The starting design is an 81-residue helical minibinder that lays its second and third helices against an MMS2-like ubiquitin-conjugating enzyme variant from Octopus vulgaris. All structures and binding outcomes here are computational estimates, and none has been measured.

Target sequence: MRSNLGTIGSPNADISSEVPRNFKLLDELELSEKGFGDGTISWGLCDSSDTTLTHWNGIIMGPFKVFPTYWTPKSAYEDNTYSLAIECGSKYPQKPPLVKFRTKINLKCVRMETGEVRTDYISQVITSEVPTLRNWNRKCGIKDVLLDIRNLMAHSKIKKNQQPPPELY

Starting binder sequence: MSEEIRKEFVELQEEIVDAAYSGNGDPDFKEVKDQMLSLYQDLRKNAKDEKEREAIEAIMNEMFTIFFKIRLARRKRKKKQ

A model of the two together, with the target as the first chain:
């Protein structure tokens, strides 16, 4: 089944009808410039003159609970803003971006020592942590990755006293 | 690459450069972007070998670079206003 689906879906795609990398990333840049959603995530080029559209900054505002109780305690990420480095390589969007936290964080999908967001399929927990990165397709973008990471923060069981000092790596 | 394809690239490049030097009113960057994409897709559909595909990619990257720089310069000017 999988080999047949790969054969059927892959070799007959008309590459000339697909949106090229630079045009897709330009669309993503335009979306960030308009402002996205409620502003709890944002992204932008590291260098606004980077014509290759390769190196991006991401920002995630730590989620908070509107009505915390002792049954639903505050998020360990509340009141913090997290900075990320996002690299859209030459094979983007066929391949997902490389995503690393610049701000130290304790979160299941992140290698604490380096800030790298894991895409490892070896562990069942890791393979379910960032859905967009695990099940990447060419229609996914930077916003989808950031939204998924923020959602992981919102549902994380990791407590505030288990967080490293909020400093850069 | 056919002389017709080369002519289409030159004409689109001149439109982008003219927009950069006009100084009056903003180019319709969405329309220029759509024209570039449409031209690219047509050329890729009709490409006969890998050498022609590489040439199309190189030219489109050059045009995108010019377009992006002009777009950046114009957005900086509007932001100051």
């Amino acid at each position: 089944m999988r080999s047949n689906l790969g054969t059927i879906g892959s070799p007959n795609a008309d590459i000339s009808s697909e949106v090229p990398r630079n045009f897709k990333l330009l669309d993503e840049l335009e979306l960030s410039e308009k402002g996205f959603g409620d502003g709890t995530i944002s992204w932008g080029l590291c260098d606004s003159s980077d014509t290759t559209l390769t190196h991006w900054n991401g920002i995630i505002m730590g989620p908070f609970k509107v009505f915390p109780t002792y049954w639903t305690p505050k998020s360990a990420y509340e009141d913090n803003t997290y900075s990320l480095a996002i690299e859209c390589g030459s094979k983007y969007p066929q391949k997902p971006p490389l995503v690393k936290f610049r701000t130290k964080i304790n979160l299941k999908c992140v290698r604490m020592e380096t800030g790298e967001v894991r895409t490892d399929y070896i562990s069942q927990v890791i393979t379910s942590e960032v859905p967009t990165l695990r099940n990447w397709n060419r229609k996914c973008g930077i916003k989808d990755v950031l939204l998924d990471i923020r959602n992981l923060m919102a549902h994380s069981k990791i407590k505030k006293n288990q967080q490293p000092p909020p400093e850069l790596y | 690459m056919s002389e017709e394809i080369r002519k289409e690239f030159v004409e689109l490049q001149e439109e982008i450069v003219d927009a950069a030097y006009s100084g009056n009113g903003d180019p319709d960057f969405k329309e220029v972007k759509d024209q570039m994409l449409s031209l690219y897709q047509d050329l890729r559909k009709n490409a006969k070998d890998e050498k022609e595909r590489e040439a199309i990619e190189a030219i489109m990257n050059e045009m995108f670079t010019i377009f992006f720089k002009i777009r950046l310069a114009r957005r900086k000017r509007k932001k100051k206003q």

On the binder's second helix, M36, L37 and Y40 cover target P20 and F23, Q41 hydrogen-bonds to the backbone of target S17, and K33 forms salt bridges with target D27 and E30. On the third, M60 touches target F23 and N61 hydrogen-bonds to target N22. Binder F64 and F68 lie between the target helix bearing F23, L26 and L29 and the loop bearing T51 and L53. Farther along, binder L72 meets that loop, R71 pairs with target E30 and E33, and R75 also pairs with E33.

The first variant combines L37->Q, Y40->W and F68->Y, and it is predicted to bind the target about as well as the start. The larger W40 reaches beyond target P20 to I15, E18 and V19, while Q37 keeps the leucine's partners. Y68 gains a hydrogen bond to the backbone of target S48 but leaves L29, and binder K33 loses its salt bridge to target E30. Gains and losses may cancel, and the starting design stays.

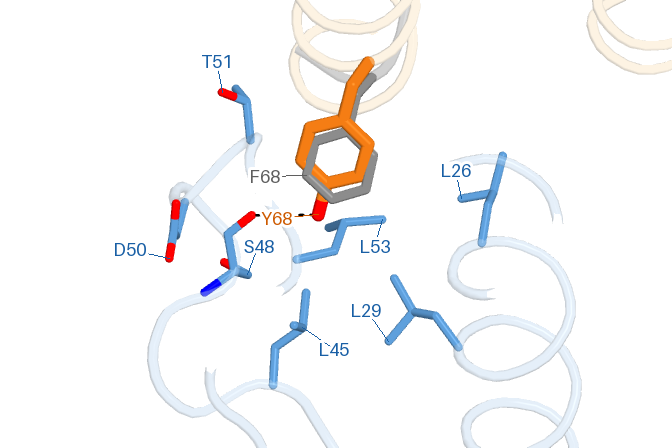
F68->Y, with the old side chain in gray, the new one in orange, and target residues including L26, L29 and S48 in blue. These views use one predicted model apiece and draw its polar contacts as dashes; the discussion ignores those that don't recur across predictions.

For the binder in complex with the target, L37->Y, R44->V and F64->Y are predicted to reduce affinity sharply. The variant has no reliable placement, so its contacts cannot be read. Binder L37 and F64 both sat against target F23, and tyrosines might crowd that area, but this is conjecture.

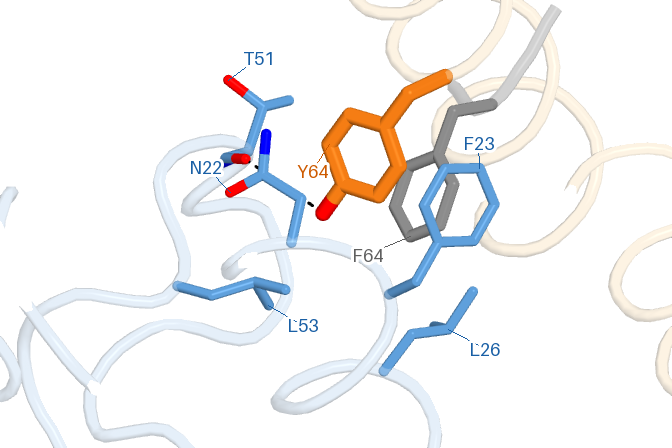
F64->Y, shown with target N22, F23, L26, T51 and L53.

Here L37->I, Y40->I and F64->S are examined, and predicted binding is diminished. Both isoleucines contact target P20 and F23. S64 hydrogen-bonds to target N22 but no longer reaches L26 and L53 as the phenyl ring did. A small polar group is probably a poor exchange for that nonpolar cover, though the substitution is not tested alone.

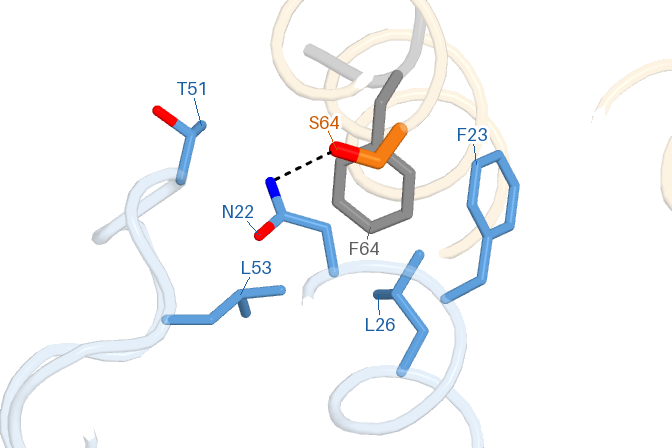
F64->S beside target N22, F23, L26 and L53.

Introduce Y40->T, F64->A and F68->L, and what you get is a steep decline in computed binding. T40 lets go of target P20, A64 loses target L26 and L53, and L68 loses target L29. The binder also shifts, plausibly because removing these aromatic rings together leaves too little bulk to seat it as before.

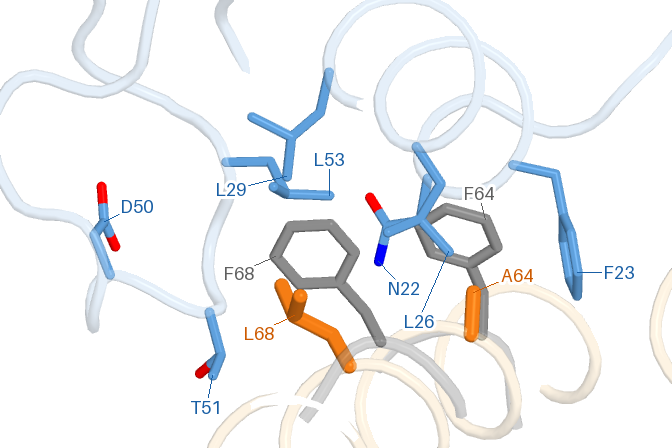
F68->L and F64->A near target F23, L26, L29 and L53, with the old binder laid onto the new pose.

Checked in silico, the variant with Q41->M, M60->L and F64->D looks like a downgrade. In a shifted pose, M41 lies along target S17 to V19, and L60 adds contact with target P20 and a backbone hydrogen bond to N22. D64 hydrogen-bonds to target N22 but gives up all the ring's packing. A carboxylate beside this hydrophobic surface is the likeliest liability.

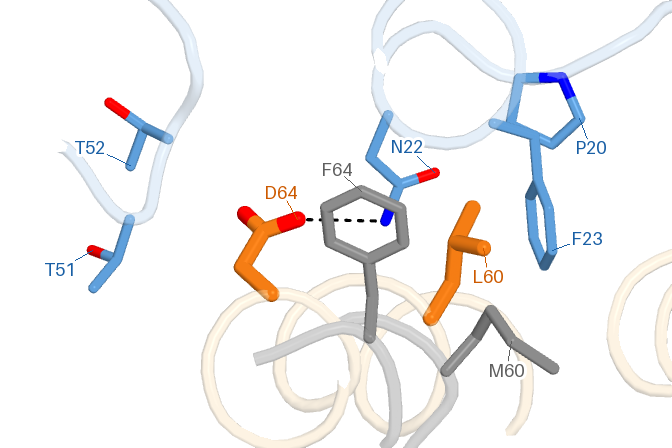
F64->D and M60->L near target P20, N22 and F23, with the old binder superimposed on the new pose.

For K33->E, L37->P and L72->F, the computed verdict is strongly detrimental. No dependable bound arrangement emerges, leaving only general chemistry as a guide. Glutamate puts a negative charge where the binder's lysine paired with target D27 and E30, and proline is likely to disturb the binder's second helix.

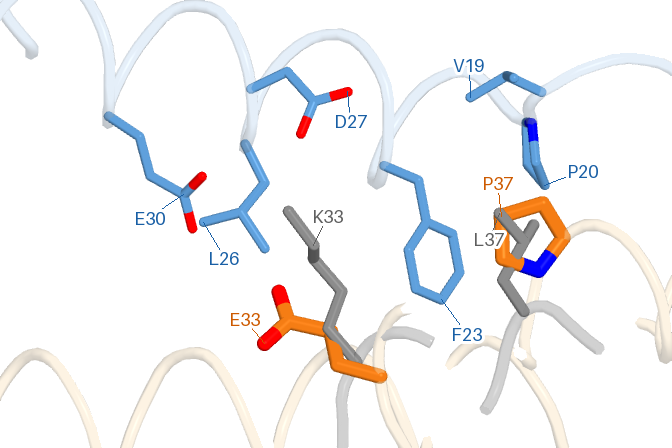
K33->E and L37->P laid onto the earlier design's pose, near target P20, F23, D27 and E30.

With Q41->E, K45->A and R75->N, the design is expected to bind the target about the same. E41 trades the hydrogen bond to target S17 for contact with I15, and A45 drops a marginal touch on target S16. N75 loses the salt bridge to target E33. These polar contacts at the edges appear dispensable, at least in this combination, and the start remains the best design so far.

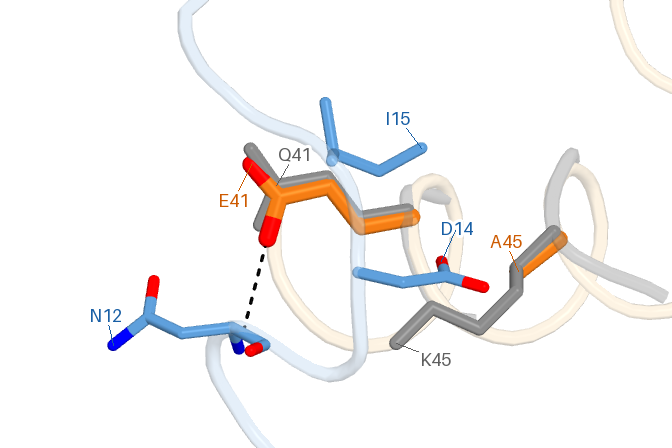
Q41->E and K45->A near target N12, D14 and I15, with the old binder laid onto the new pose.

In the modelled complex, K33->W, F68->N and L72->F amount to a large loss of affinity. The binder cannot be placed with confidence, so no new contacts explain the result. Tryptophan cannot replace the salt bridges of binder K33, and asparagine seems ill suited to the target leucines that F68 covered.

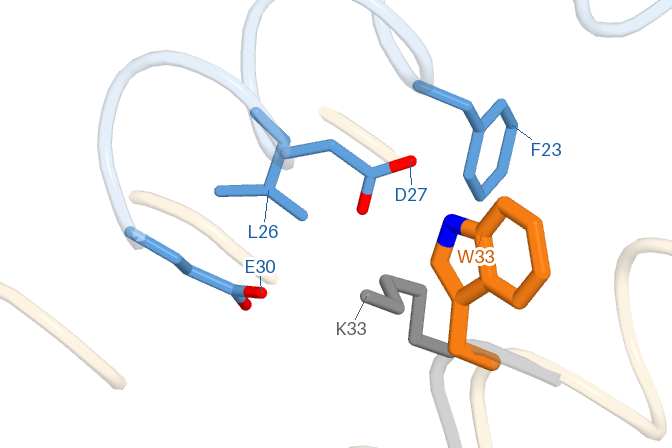
K33->W laid onto the earlier design's pose, with target F23, L26, D27 and E30.

Next F68->L, R71->Q and L72->F are examined, and predicted binding is greatly diminished. As the pose shifts, L68 keeps target T51 and L53 but loses L26 and L29, and Q71 forfeits the salt bridges to target E30 and E33. F72 picks up target L29 and T51, which apparently does not make up for the lost hold on the target helix.

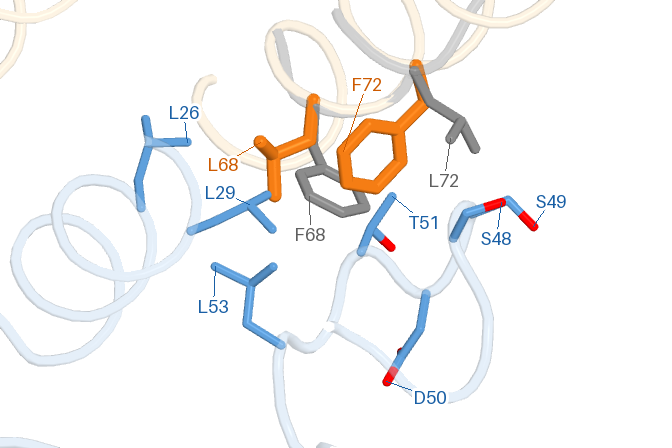
F68->L and L72->F near target L26, L29, S48 and T51, with the old binder overlaid on the new pose.

Introduce Q41->F, M60->I and T65->K, and the result is an improvement in predicted binding. F41 replaces the hydrogen bond to target S17 with packing against E18 and V19. I60 keeps the contact with target F23, while K65 only grazes target T51. The ring's nonpolar contact is a plausible source of the gain, but the three effects cannot be separated. All three substitutions are carried forward in the best design so far.

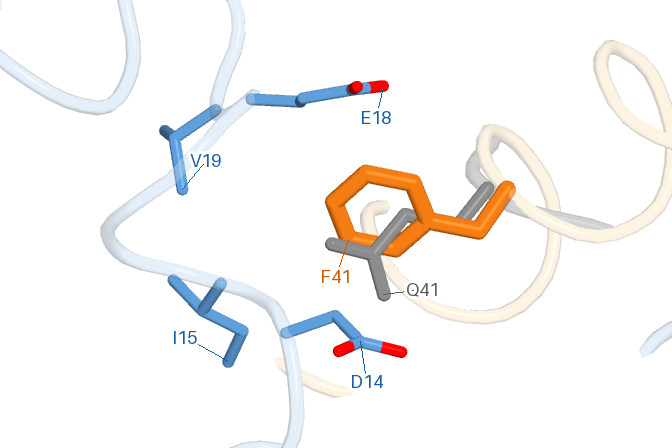
Q41->F near target I15, E18 and V19, with the old binder laid onto the new pose.

Checked computationally, adding A19->L, G23->N and L72->Q to that binder looks like an upgrade. Where leucine rested on target S48 and S49, Q72 hydrogen-bonds to the S48 backbone, which may suit this polar loop better. Binder F68 adds target L45 and D50, and the N61 hydrogen bond to target N22, seen at the start, is back. Binder L19 and N23 make no consistent target contact, though they could act through the fold. This variant becomes the best design so far.

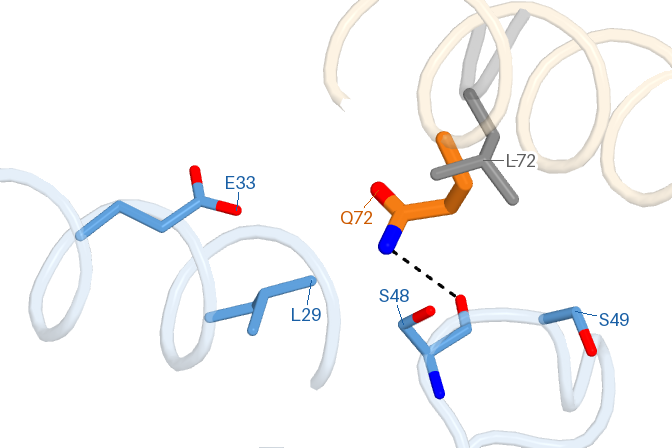
L72->Q with target L29, E33, S48 and S49.

For Y40->E, F41->W and K45->Y, the predicted verdict is inconsequential. The binder shifts, with E40 still against target P20 and W41 on target I15 in place of the stretch from S16 to V19. Y45, like the lysine, has no lasting contact. This end of the interface seems to accept more than one arrangement, and the substitutions are not kept.

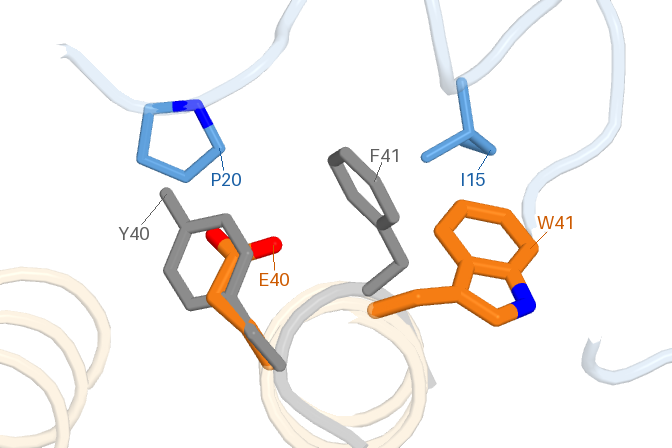
F41->W and Y40->E near target I15 and P20, with the old binder superimposed on the new pose.

The variant with F41->L, F64->D and F68->Y is predicted to bind far worse than the best design so far. D64 again exchanges its packing for a hydrogen bond to target N22. In the altered pose, Y68 touches only target S49 and T51, and L41 moves to target I15. Tyrosine at 68 was tolerated earlier alongside F64, so suspicion falls mainly on the aspartate or the combination.

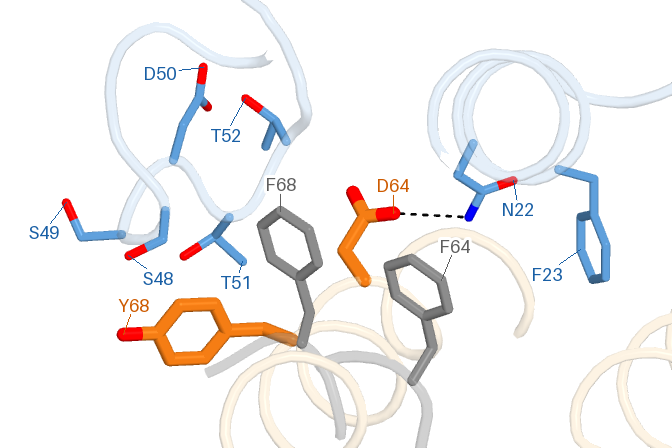
F68->Y and F64->D with target N22, F23, S49 and T51.

For the bound complex, F64->Y, K69->E and R75->Y are computed to be an affinity-reducing change. Y64 keeps the phenylalanine's partners and adds a hydrogen bond to the backbone of target T51. However, binder K65 and E69 largely withdraw from T51, and Y75 cannot form the salt bridge to target E33. Binder K33 also loses its bridge to target E30, and N61 its bond to target N22. These scattered losses may outweigh the new bond.

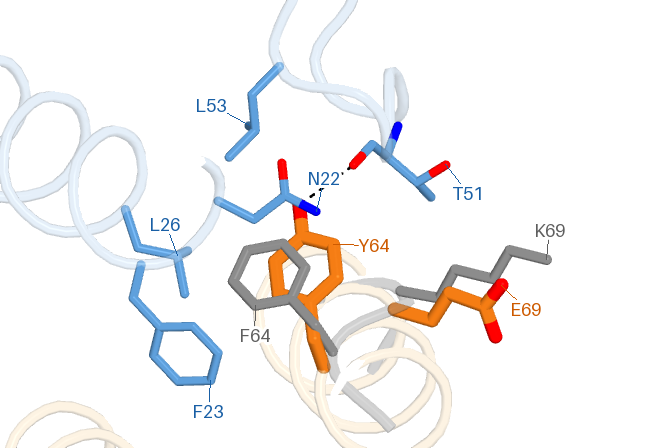
F64->Y and K69->E with target N22, F23, T51 and L53.

When K33->M, L37->I and R44->Y are examined, modelled binding is diminished. M33 still lies against target F23 and L26 but cannot pair with D27 and E30, although binder R71 regains its bridge to E30. I37 loses target P20, and Y44 finds no stable partner. The result suggests that the charge of binder K33, the reach of L37, or both are useful.

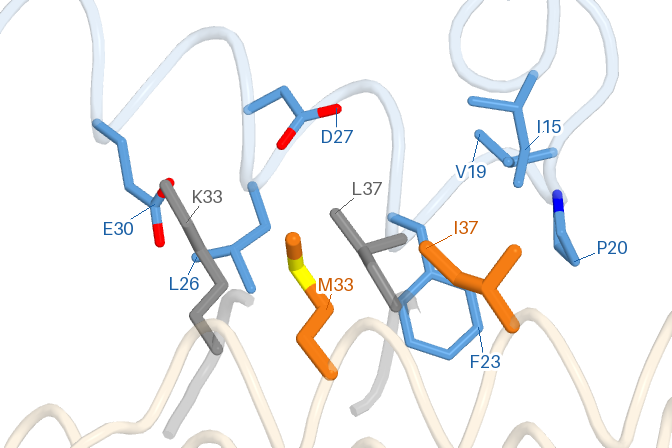
K33->M and L37->I with target P20, F23, D27 and E30.

Introduce F41->S, F64->L and F68->V, and predicted binding falls steeply. S41 loses the contact with target S16 to V19, L64 misses target L26 and L53, and V68 gives up target L29, L45 and D50 as the binder moves. Leucine and valine are still hydrophobic, so size and shape probably matter here too, although the loss at 41 may contribute.

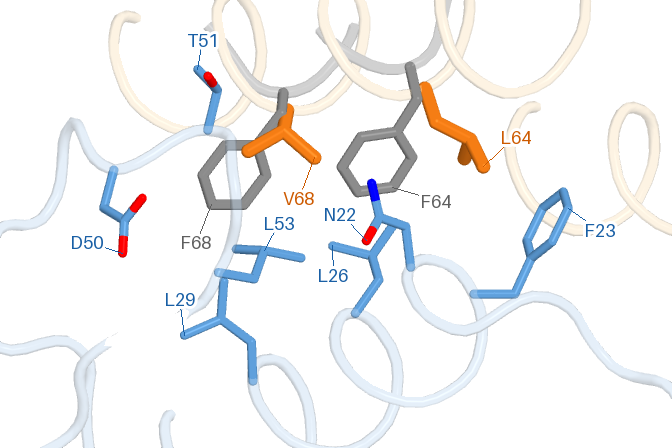
F68->V and F64->L with target F23, L26, L29 and L53.

Checked in silico, R44->M, K45->R and N61->D look like a wash. M44 only brushes target I15, as the arginine did, and R45 just reaches target S16. D61 preserves the hydrogen bond to target N22, presumably because aspartate can accept it much as asparagine can. The substitutions are not kept.

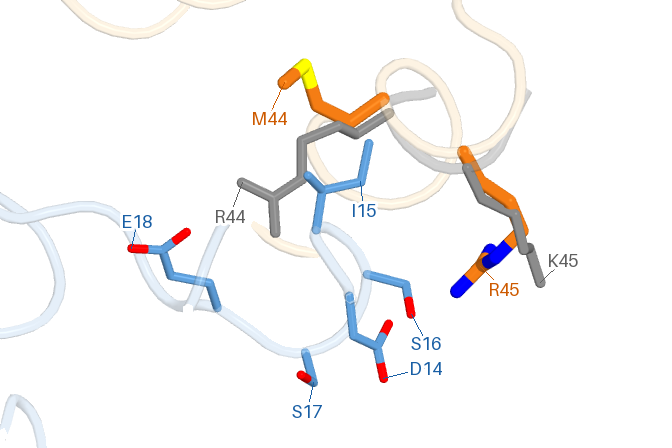
R44->M and K45->R beside target residues D14 to E18.

The best design overall carries Q41->F, M60->I and T65->K together with A19->L, G23->N and L72->Q. It is predicted to bind better than the start, and its interface is modelled with confidence.

Final binder sequence: MSEEIRKEFVELQEEIVDLAYSNNGDPDFKEVKDQMLSLYFDLRKNAKDEKEREAIEAIINEMFKIFFKIRQARRKRKKKQ

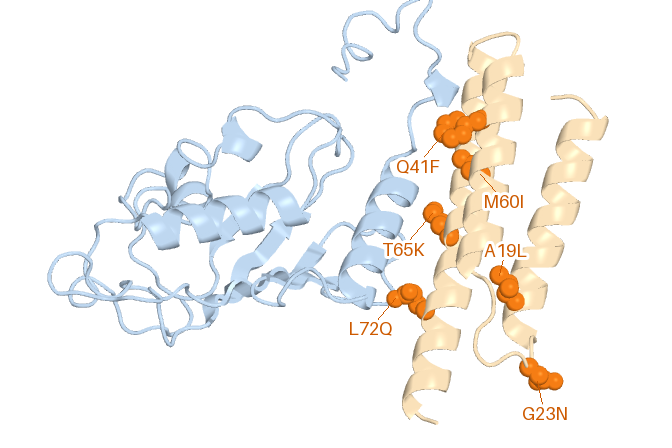
The whole final complex, with the target in pale blue, the binder in pale orange, and side chains that differ from the start as orange spheres.

The predictions favor a binder that covers target F23, L26, L29 and L53 with large aromatic side chains, preferably phenylalanine at both 64 and 68. Every variant that replaces F64 fares worse, even with a new hydrogen bond, though each carries other substitutions too. Around this center, the favored design has nonpolar M36, L37 and I60 against the target's P20 and F23 patch, and a hydrogen-bonding residue at 61 for target N22. Positive charges at binder 33 and 71 face the acidic row of target D27, E30 and E33.

At the edges, phenylalanine at 41 near target V19 and glutamine at 72 near the target S48 backbone each belong to a variant with better predicted binding, without individual proof of benefit. Binder positions 40, 41, 44, 45 and 75 tolerate some change. The predictions argue against small or charged residues at 64, smaller side chains at 68, removal of the positive charge at 33 or 71, and proline within a contacting helix.